# Designing a minibinder for a DUF6036 domain-containing protein

The target is a DUF6036 domain-containing protein from Pseudomonadota.

Target sequence: MVLGVELKDLELSDSLGAGSAFEQAHGFYLDPVSPLLPTLPGNWEYRLVRVALAGGITAGFLDPNDAAVSKYARGEPRDREWIRAGLEAGLLSAPIIASRFRDTQFLDEAEDRGARRLLAEDQAWLERR

Starting binder sequence: FFDDVDLVRAIRENREEFARELERAARRLRPFAGDEVELVLRRRRDARGRRRRALARLRRTRR

Structure prediction before any mutation:
């Protein structure tokens, strides 16, 4: 473990995550997400905006409306805040998100109903602004 | 936890340029009023074709 430059801190979260030198230098960080967990609409990969980066890396930016489906499925306070900010900024579309729900295999009926309830709440909120 | 050692190494070997390019790309995609952009990182197809991908959230430091 100590032979030469052993970079257990080579893991992405140690090098690029919260509290890293990367965040200190650039004012943002990367928070890894398990590739097996997000609830996403069908065909989300075809909607990625792809950007070539240094080192032969491609960043595929998730369509914000697809990301919103995943956040509605989780429904944490931070997710709700993110969604409303995007709706106000015109970067999310409630009608498109609703359409994406119909192309999404939710974990179970509770996740499906919860996501739909939260979307309805945000639509009502948008109308009252 | 990213599962792709080659991806992590490529990022580290190109850290400063990677950071500048990533931030520029995120800004071009109209920065969200919130502080998160969801993205998939992967190594371009080299020897292995479809390697496992790292999903990540780009988060702007608040405050």
């Amino acid at each position: 473990m100590v032979l030469g430059v052993e970079l257990k801190d080579l893991e992405l979260s140690d090098s690029l995550g919260a509290g890293s030198a990367f965040e200190q230098a650039h004012g943002f960080y990367l928070d890894p997400v398990s590739p097996l967990l997000p609830t996403l609409p069908g065909n989300w990969e075809y909607r990625l905006v792809r950007v070539a980066l240094a080192g032969g890396i491609t960043a595929g930016f998730l369509d914000p409306n697809d990301a919103a489906v995943s956040k509605y499925a989780r429904g944490e306070p931070r997710d709700r805040e993110w969604i409303r900010a995007g709706l106000e900024a015109g970067l999310l579309s409630a009608p498109i998100i609703a359409s994406r729900f119909r192309d999404t295999q939710f974990l179970d009926e509770a996740e499906d109903r919860g996501a739909r309830r939260l979307l309805a709440e945000d639509q009502a909120w948008l109308e009252r602004r | 936890f990213f599962d792709d050692v080659d991806l992590v190494r490529a990022i580290r070997e190109n850290r400063e340029e990677f950071a500048r390019e990533l931030e520029r790309a995120a800004r071009r995609l109209r920065p969200f009023a919130g502080d998160e952009v969801e993205l998939v990182l992967r190594r371009r197809r080299d020897a292995r074709g479809r390697r496992r991908r790292a999903l990540a959230r780009l988060r702007r430091t608040r405050r």

All structures here, and all effects of sequence changes, are computed predictions rather than measurements.

## The helix and first strand

Introducing F2L and A25L into the starting binder decreases its predicted affinity. Binder F2 has no stable target contact, while A25, in the helix, rests against target V51 and F61. Leucine may crowd that spot, but the variant cannot be placed reliably on the target, so its contacts are unknown.

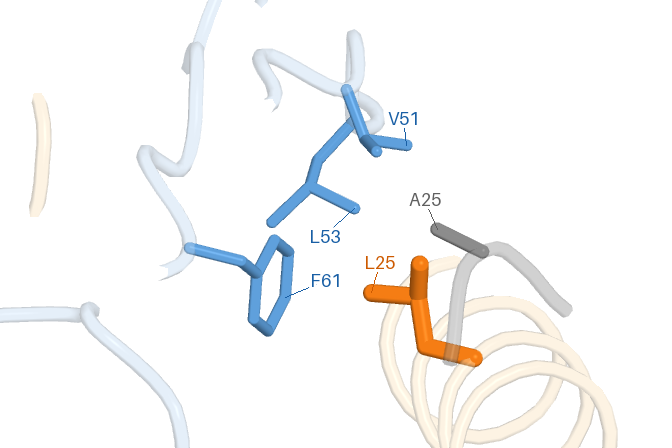
A25L beside target V51, L53 and F61, with the old side chain gray, the new one orange and target residues blue. Dashes in these pictures mark polar contacts in a single prediction; some don't hold up in repeat predictions, and the text doesn't count them.

It would seem that E16D, E21T and A26G leave predicted affinity lower. Binder E16 hydrogen-bonds to target H26, and binder E21 to the backbone of target A54. Shorter side chains may not reach these partners, and glycine can loosen a helix. No dependable bound structure emerges to separate these possibilities.

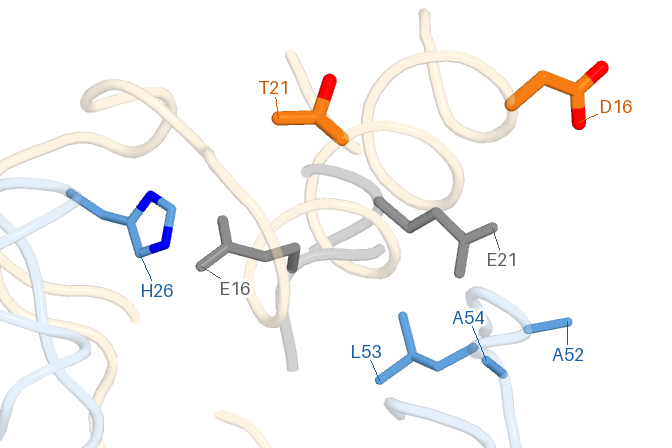
E21T and E16D near target H26, L53 and A54.

The thing to know about F32L with L41K is that the pair weakens the modelled interaction. Binder F32 sits among target W82, G86, L91 and L92, and binder L41 touches target A59. Leucine offers less surface than the ring, and lysine brings charge to a nonpolar contact. Either could matter, though the variant's placement is uncertain.

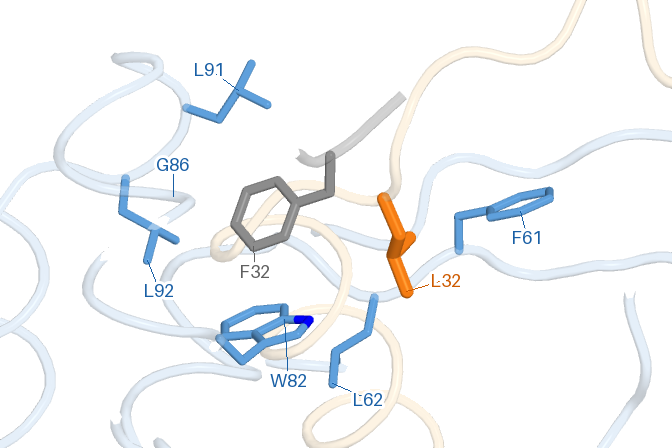
F32L near target W82, G86, L91 and L92, with the variant laid onto the earlier design's pose.

Consider I11F with E38I. Relative to the current lead, still the starting binder, predicted affinity is lowered. Binder I11 meets target L16 and I57, where a ring may fit poorly. Binder E38 forms a salt bridge with target K71, which isoleucine cannot do. The model does not settle on a binding arrangement.

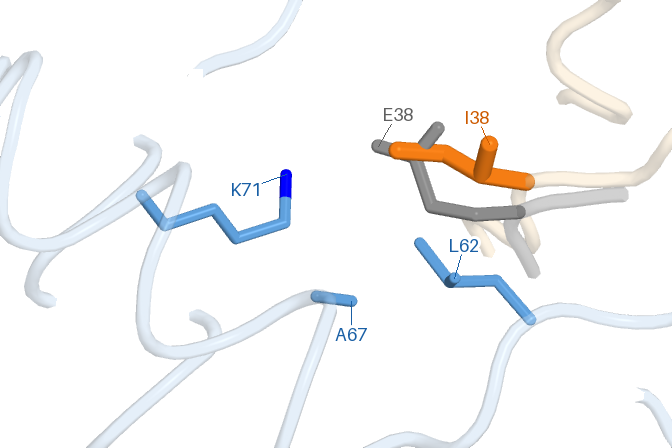
E38I beside target L62, A67 and K71.

Introducing A19M and E36L decreases computed affinity, again without a trustworthy complex. Binder A19 lies against target F22 and H26, perhaps with little room for methionine. Binder E36 also pairs with target K71, and leucine removes the charge that this requires.

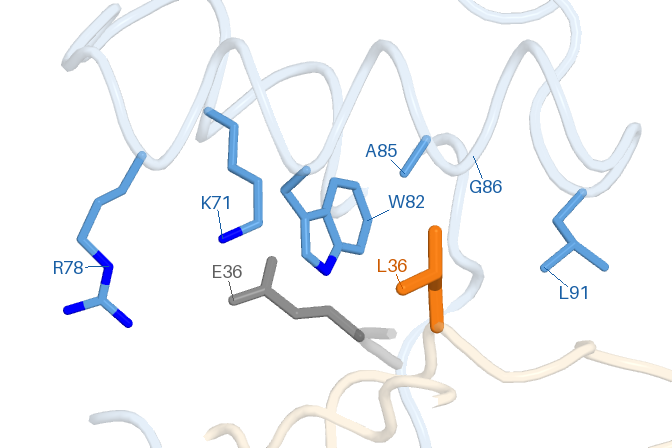
E36L near target K71, R78 and W82.

E21I with R28E would seem to leave predicted affinity lower, and the binder's position unresolved. Binder R28 only grazes target V51. Isoleucine at position 21 cannot make the side-chain hydrogen bond to target A54, a plausible cost, although the charge reversal at 28 may contribute.

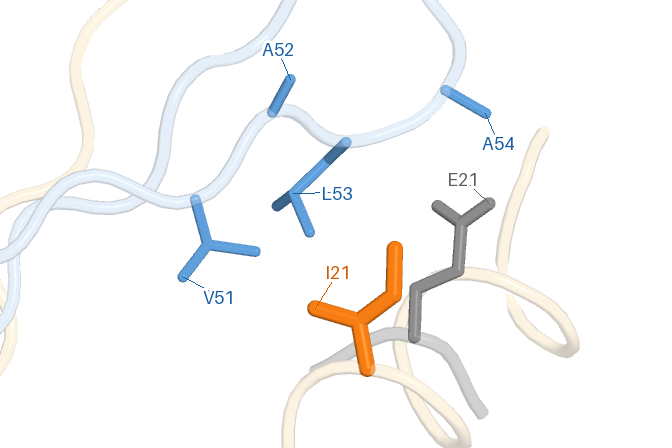
E21I beside target V51, L53 and A54.

## The paired strands and their surroundings

The thing to know about E16L with L55R is that it leaves the predicted interaction about as strong as before. Binder position 16 loses its hydrogen bond to target H26, suggesting that this bond is dispensable. In the second strand, binder R55 keeps the backbone pairing with target V33 while trading contact with target P38 for W44. Neither edit is kept.

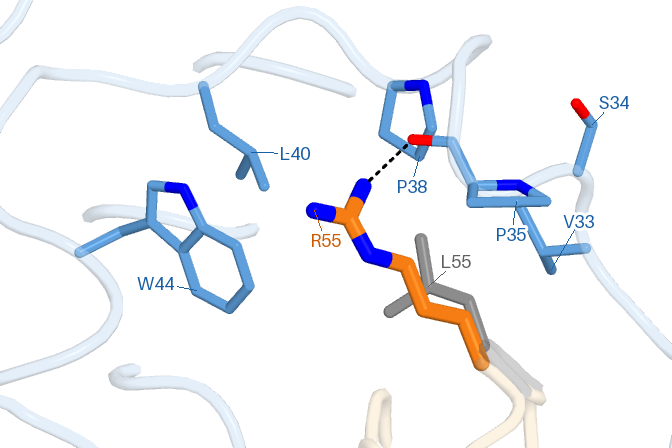
L55R among target V33, P38 and W44.

Consider A26Y with R30S. Predicted affinity is neither appreciably raised nor lowered. Binder Y26 only skims target F61, as alanine does, and neither arginine nor serine at binder position 30 holds a steady contact. A larger side chain appears to add little unless it engages the target, and the current lead stands.

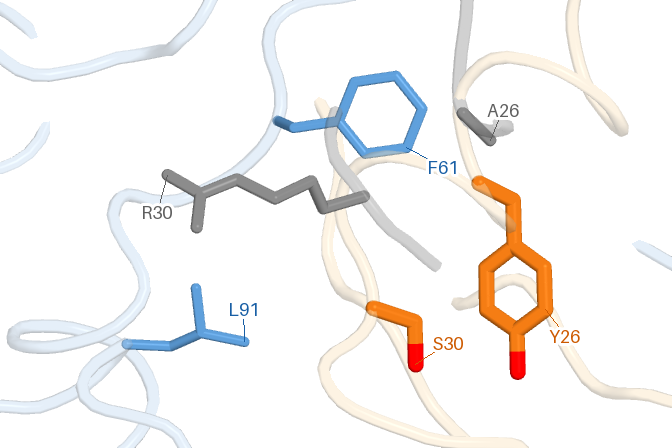
A26Y and R30S near target F61 and L91.

Introducing R42Q and R57F greatly increases predicted affinity. Binder R42 lies near target R50, and binder R57 near target K71 and R74, all positively charged. The neutral replacements keep the backbone hydrogen bonds to target T58 and D31, respectively, and F57 retains contact with target V33. Relief of repulsion is the likely explanation, although the share of each edit is unknown. This variant becomes the current lead.

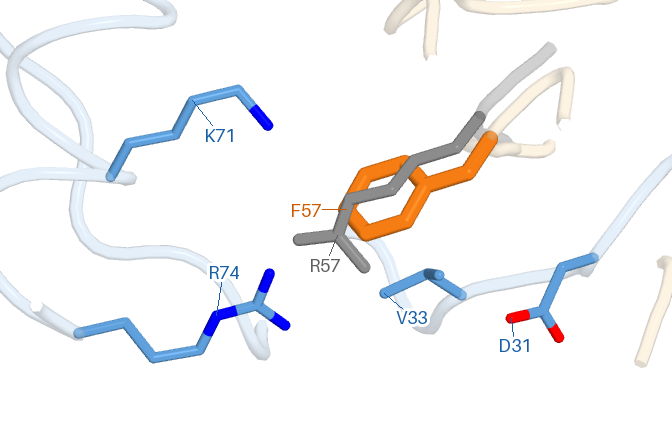
R57F beside target D31, V33, K71 and R74.

It would seem that I11F, A19Y and Q42H leave predicted affinity far lower, with no reliable docking. Binder A19 now touches target F22, H26 and F28, and tyrosine may overfill that space. Histidine at 42 could in principle keep the backbone pairing with target T58. I11F and enlargement of A19 have each appeared in an earlier weakened variant, but neither is tested alone.

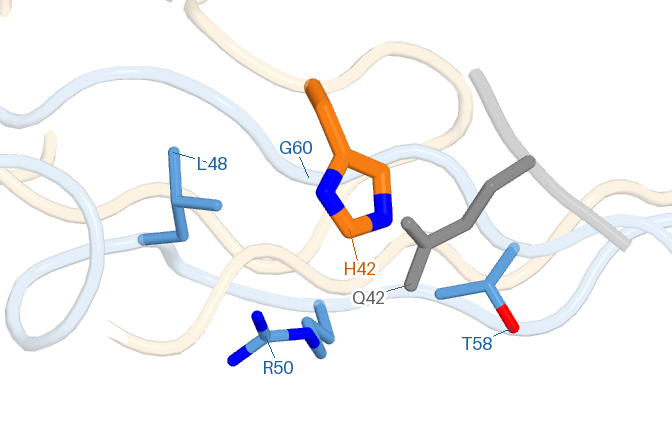
Q42H near target L48, R50 and T58, with the variant laid onto the earlier design's pose.

The thing to know about E21L with R59Y is that it greatly weakens the modelled interaction, leaving the binding geometry uncertain. Binder R59 is close to target R74 and R78, but it also forms a salt bridge with target D31, which tyrosine cannot replace. Leucine, meanwhile, cannot supply the hydrogen bond from binder E21 to target A54. Removing a like charge may not pay when useful bonds go too.

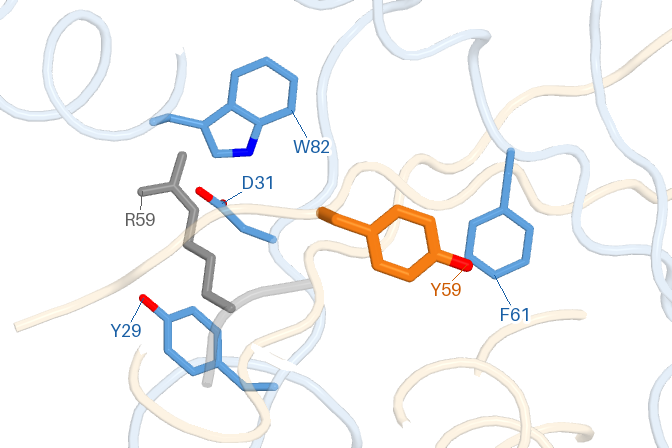
R59Y near target Y29 and D31, with the variant laid onto the earlier design's pose.

## The loops and adjoining strands

Consider L7M, R30E and L41F. Relative to the current lead, predicted affinity is lowered. Binder M7 keeps the contact with target I57, but E30 loses the hydrogen bond that arginine now makes to the backbone of target L62. Binder F41 additionally reaches target L30, yet backbone bonds from binder E38 to target L62 and binder R44 to target G56 disappear. The ring may be gaining contact at the expense of strand pairing.

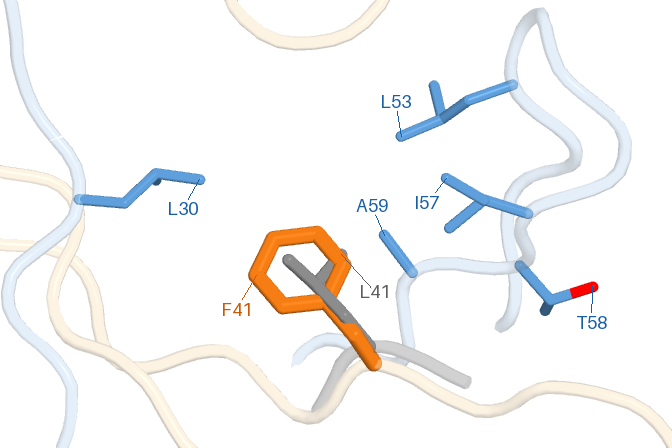
L41F among target L30, I57 and A59.

Introducing R30Y and Q42F increases predicted affinity. Binder Y30 keeps the hydrogen bond to target L62 and lays its ring against target F61, P64 and W82. Binder F42 preserves the backbone pairing and adds contact with target R50 and T58. Both rings probably help by covering more surface, and the gain comes despite loss of the salt bridge between binder E38 and target K71. Both edits enter the current lead.

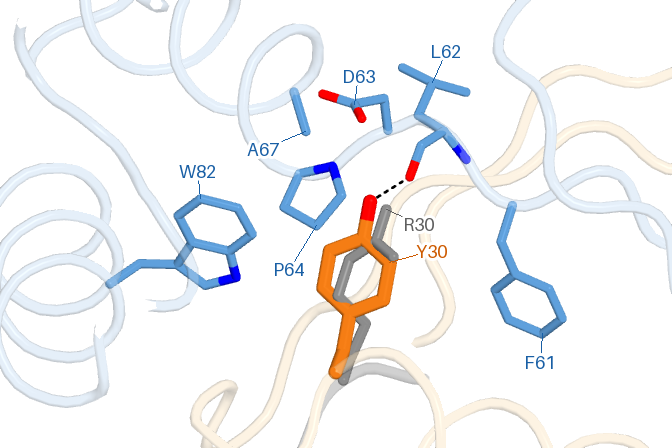
R30Y among target F61, L62, P64 and W82.

R44P with A56V would seem to leave predicted affinity higher. Proline has no backbone NH, and binder position 44 exchanges its hydrogen bond with target G56 for close contact; it may also stiffen the loop. Binder V56 meets target P32 more fully than alanine does, and its branched side chain suits a strand. The pair is carried forward.

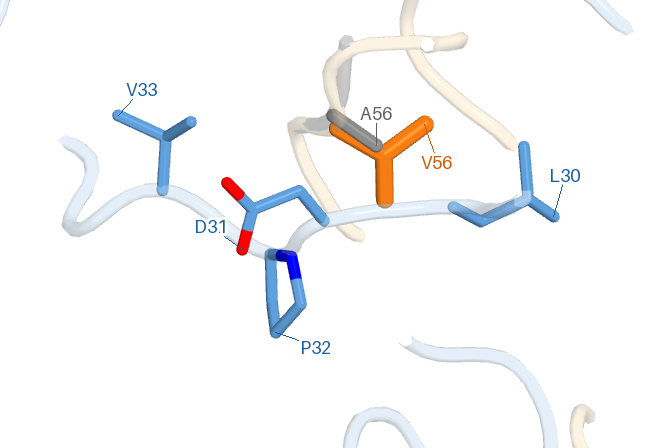
A56V beside target L30, D31, P32 and V33.

## The hydrophobic face and its margins

The thing to know about F18Y, E23Q and L41D is that together they greatly weaken the predicted interaction. Binder Y18 gains a hydrogen bond to target A54 but loses phenylalanine's contacts with target F22 and L30, while Q23 still touches target F28. Binder D41 leaves target I57 and A59 for L48 and G60, suggesting that the strand has slipped. Added polarity probably disrupts this hydrophobic face.

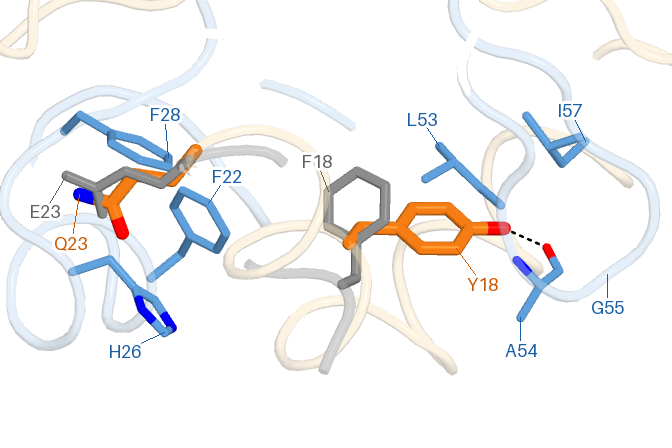
F18Y and E23Q near target F22, F28, L53, A54 and I57.

Consider E16Q with F57E. Predicted affinity is lowered. Binder position 16 has only marginal contact with target H26 either way. Binder E57 gains a salt bridge to target K71, but loses contact with target V33 and sits near the negative target D31, whose salt bridge with binder R59 disappears. With charges of both signs nearby, position 57 seems best served by a neutral residue.

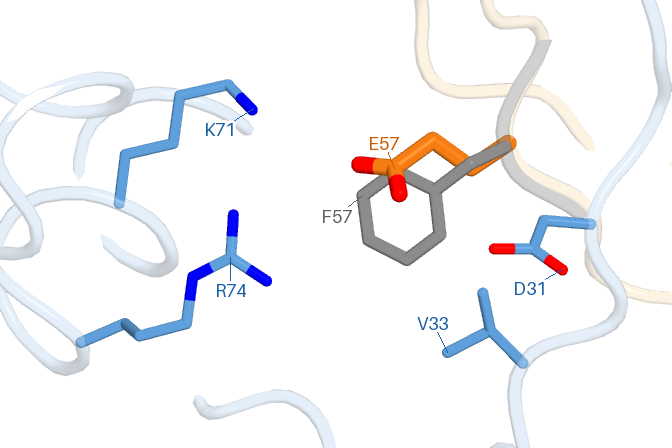
F57E beside target D31, V33, K71 and R74.

Introducing Y30W and L39R greatly decreases predicted affinity. Binder W30 still touches target W82, but lacks tyrosine's hydrogen bond to target L62 and its contacts with target F61 and P64. Binder R39 leaves target A59 and F61 and hydrogen-bonds to target S70. Either the larger ring or the new charge could be unsettling the fit around target F61.

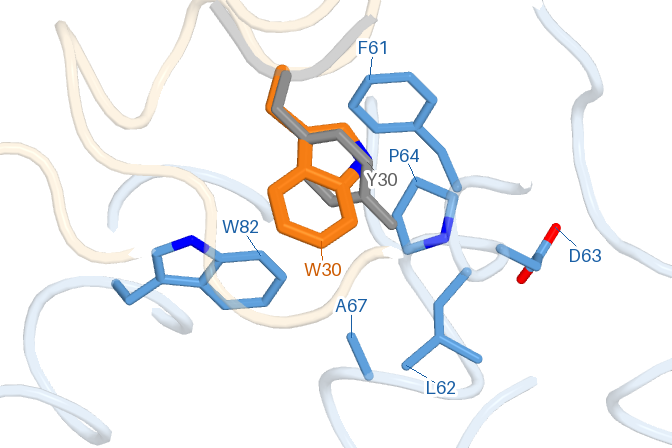
Y30W among target F61, L62, P64 and W82.

It would seem that L29I, R43A and T61S leave predicted affinity higher. Binder I29 keeps the contacts with target V49 and F61, S61 keeps the hydrogen bonds to target E23 and G27, and A43 replaces an arginine that hardly engages the target. Elsewhere, binder R51 gains hydrogen bonds to target G56 and T58, and binder F32 reaches target P64. The edited residues' own contacts do not explain the gain. All three edits are kept.

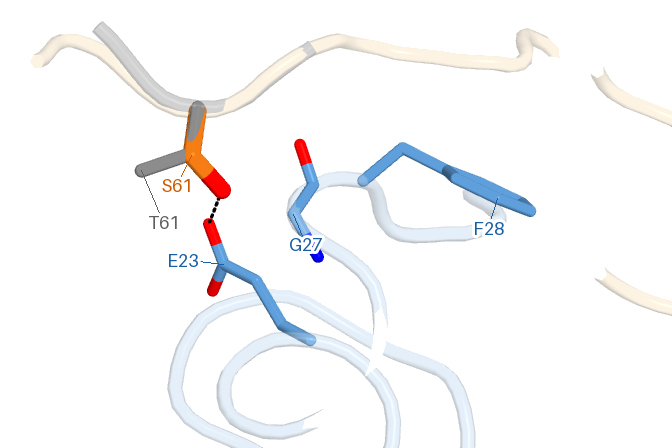
T61S beside target E23, G27 and F28.

## The assembled interface

This last variant is the best overall, with a confidently modelled interface and far higher predicted affinity than the start. It carries L29I, R30Y, R42F, R43A, R44P, A56V, R57F and T61S.

Final binder sequence: FFDDVDLVRAIRENREEFARELERAARRIYPFAGDEVELVLFAPRDARGRRRRALVFLRRSRR

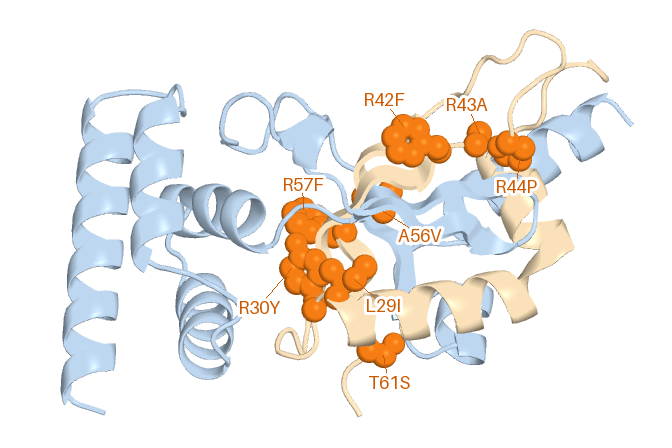
The final complex, with the target pale blue, the binder pale orange and side chains that differ from the start shown as orange spheres.

The predictions favor a binder that pairs a strand with each of two target segments: binder positions 38, 40 and 42 with target L62, G60 and T58, and binder positions 55, 57 and 59 with target V33, D31 and Y29. Its helix presents nonpolar I11, F18, L22 and I29 to the target surface that includes L16, F22, F28, L53, I57 and F61, with alanines retained at binder positions 19 and 25.

The favored binder has tyrosine at 30 and phenylalanine at 32 around target W82, and uncharged rings at 42 and 57. Proline at 44 and valine at 56 are favored as a pair. Its polar anchors include binder E21 to target A54, binder E36 to target K71 and R78, and binder R59 to target D31.

Because the edits come in groups, the cautions are inferences. The predictions argue against arginine at binder positions 42 and 57, acid at 57, charge at 39 or 41, and extra bulk at 11, 19 or 25. They also disfavor a new hydrogen bond or salt bridge bought at the cost of established hydrophobic contact or strand pairing.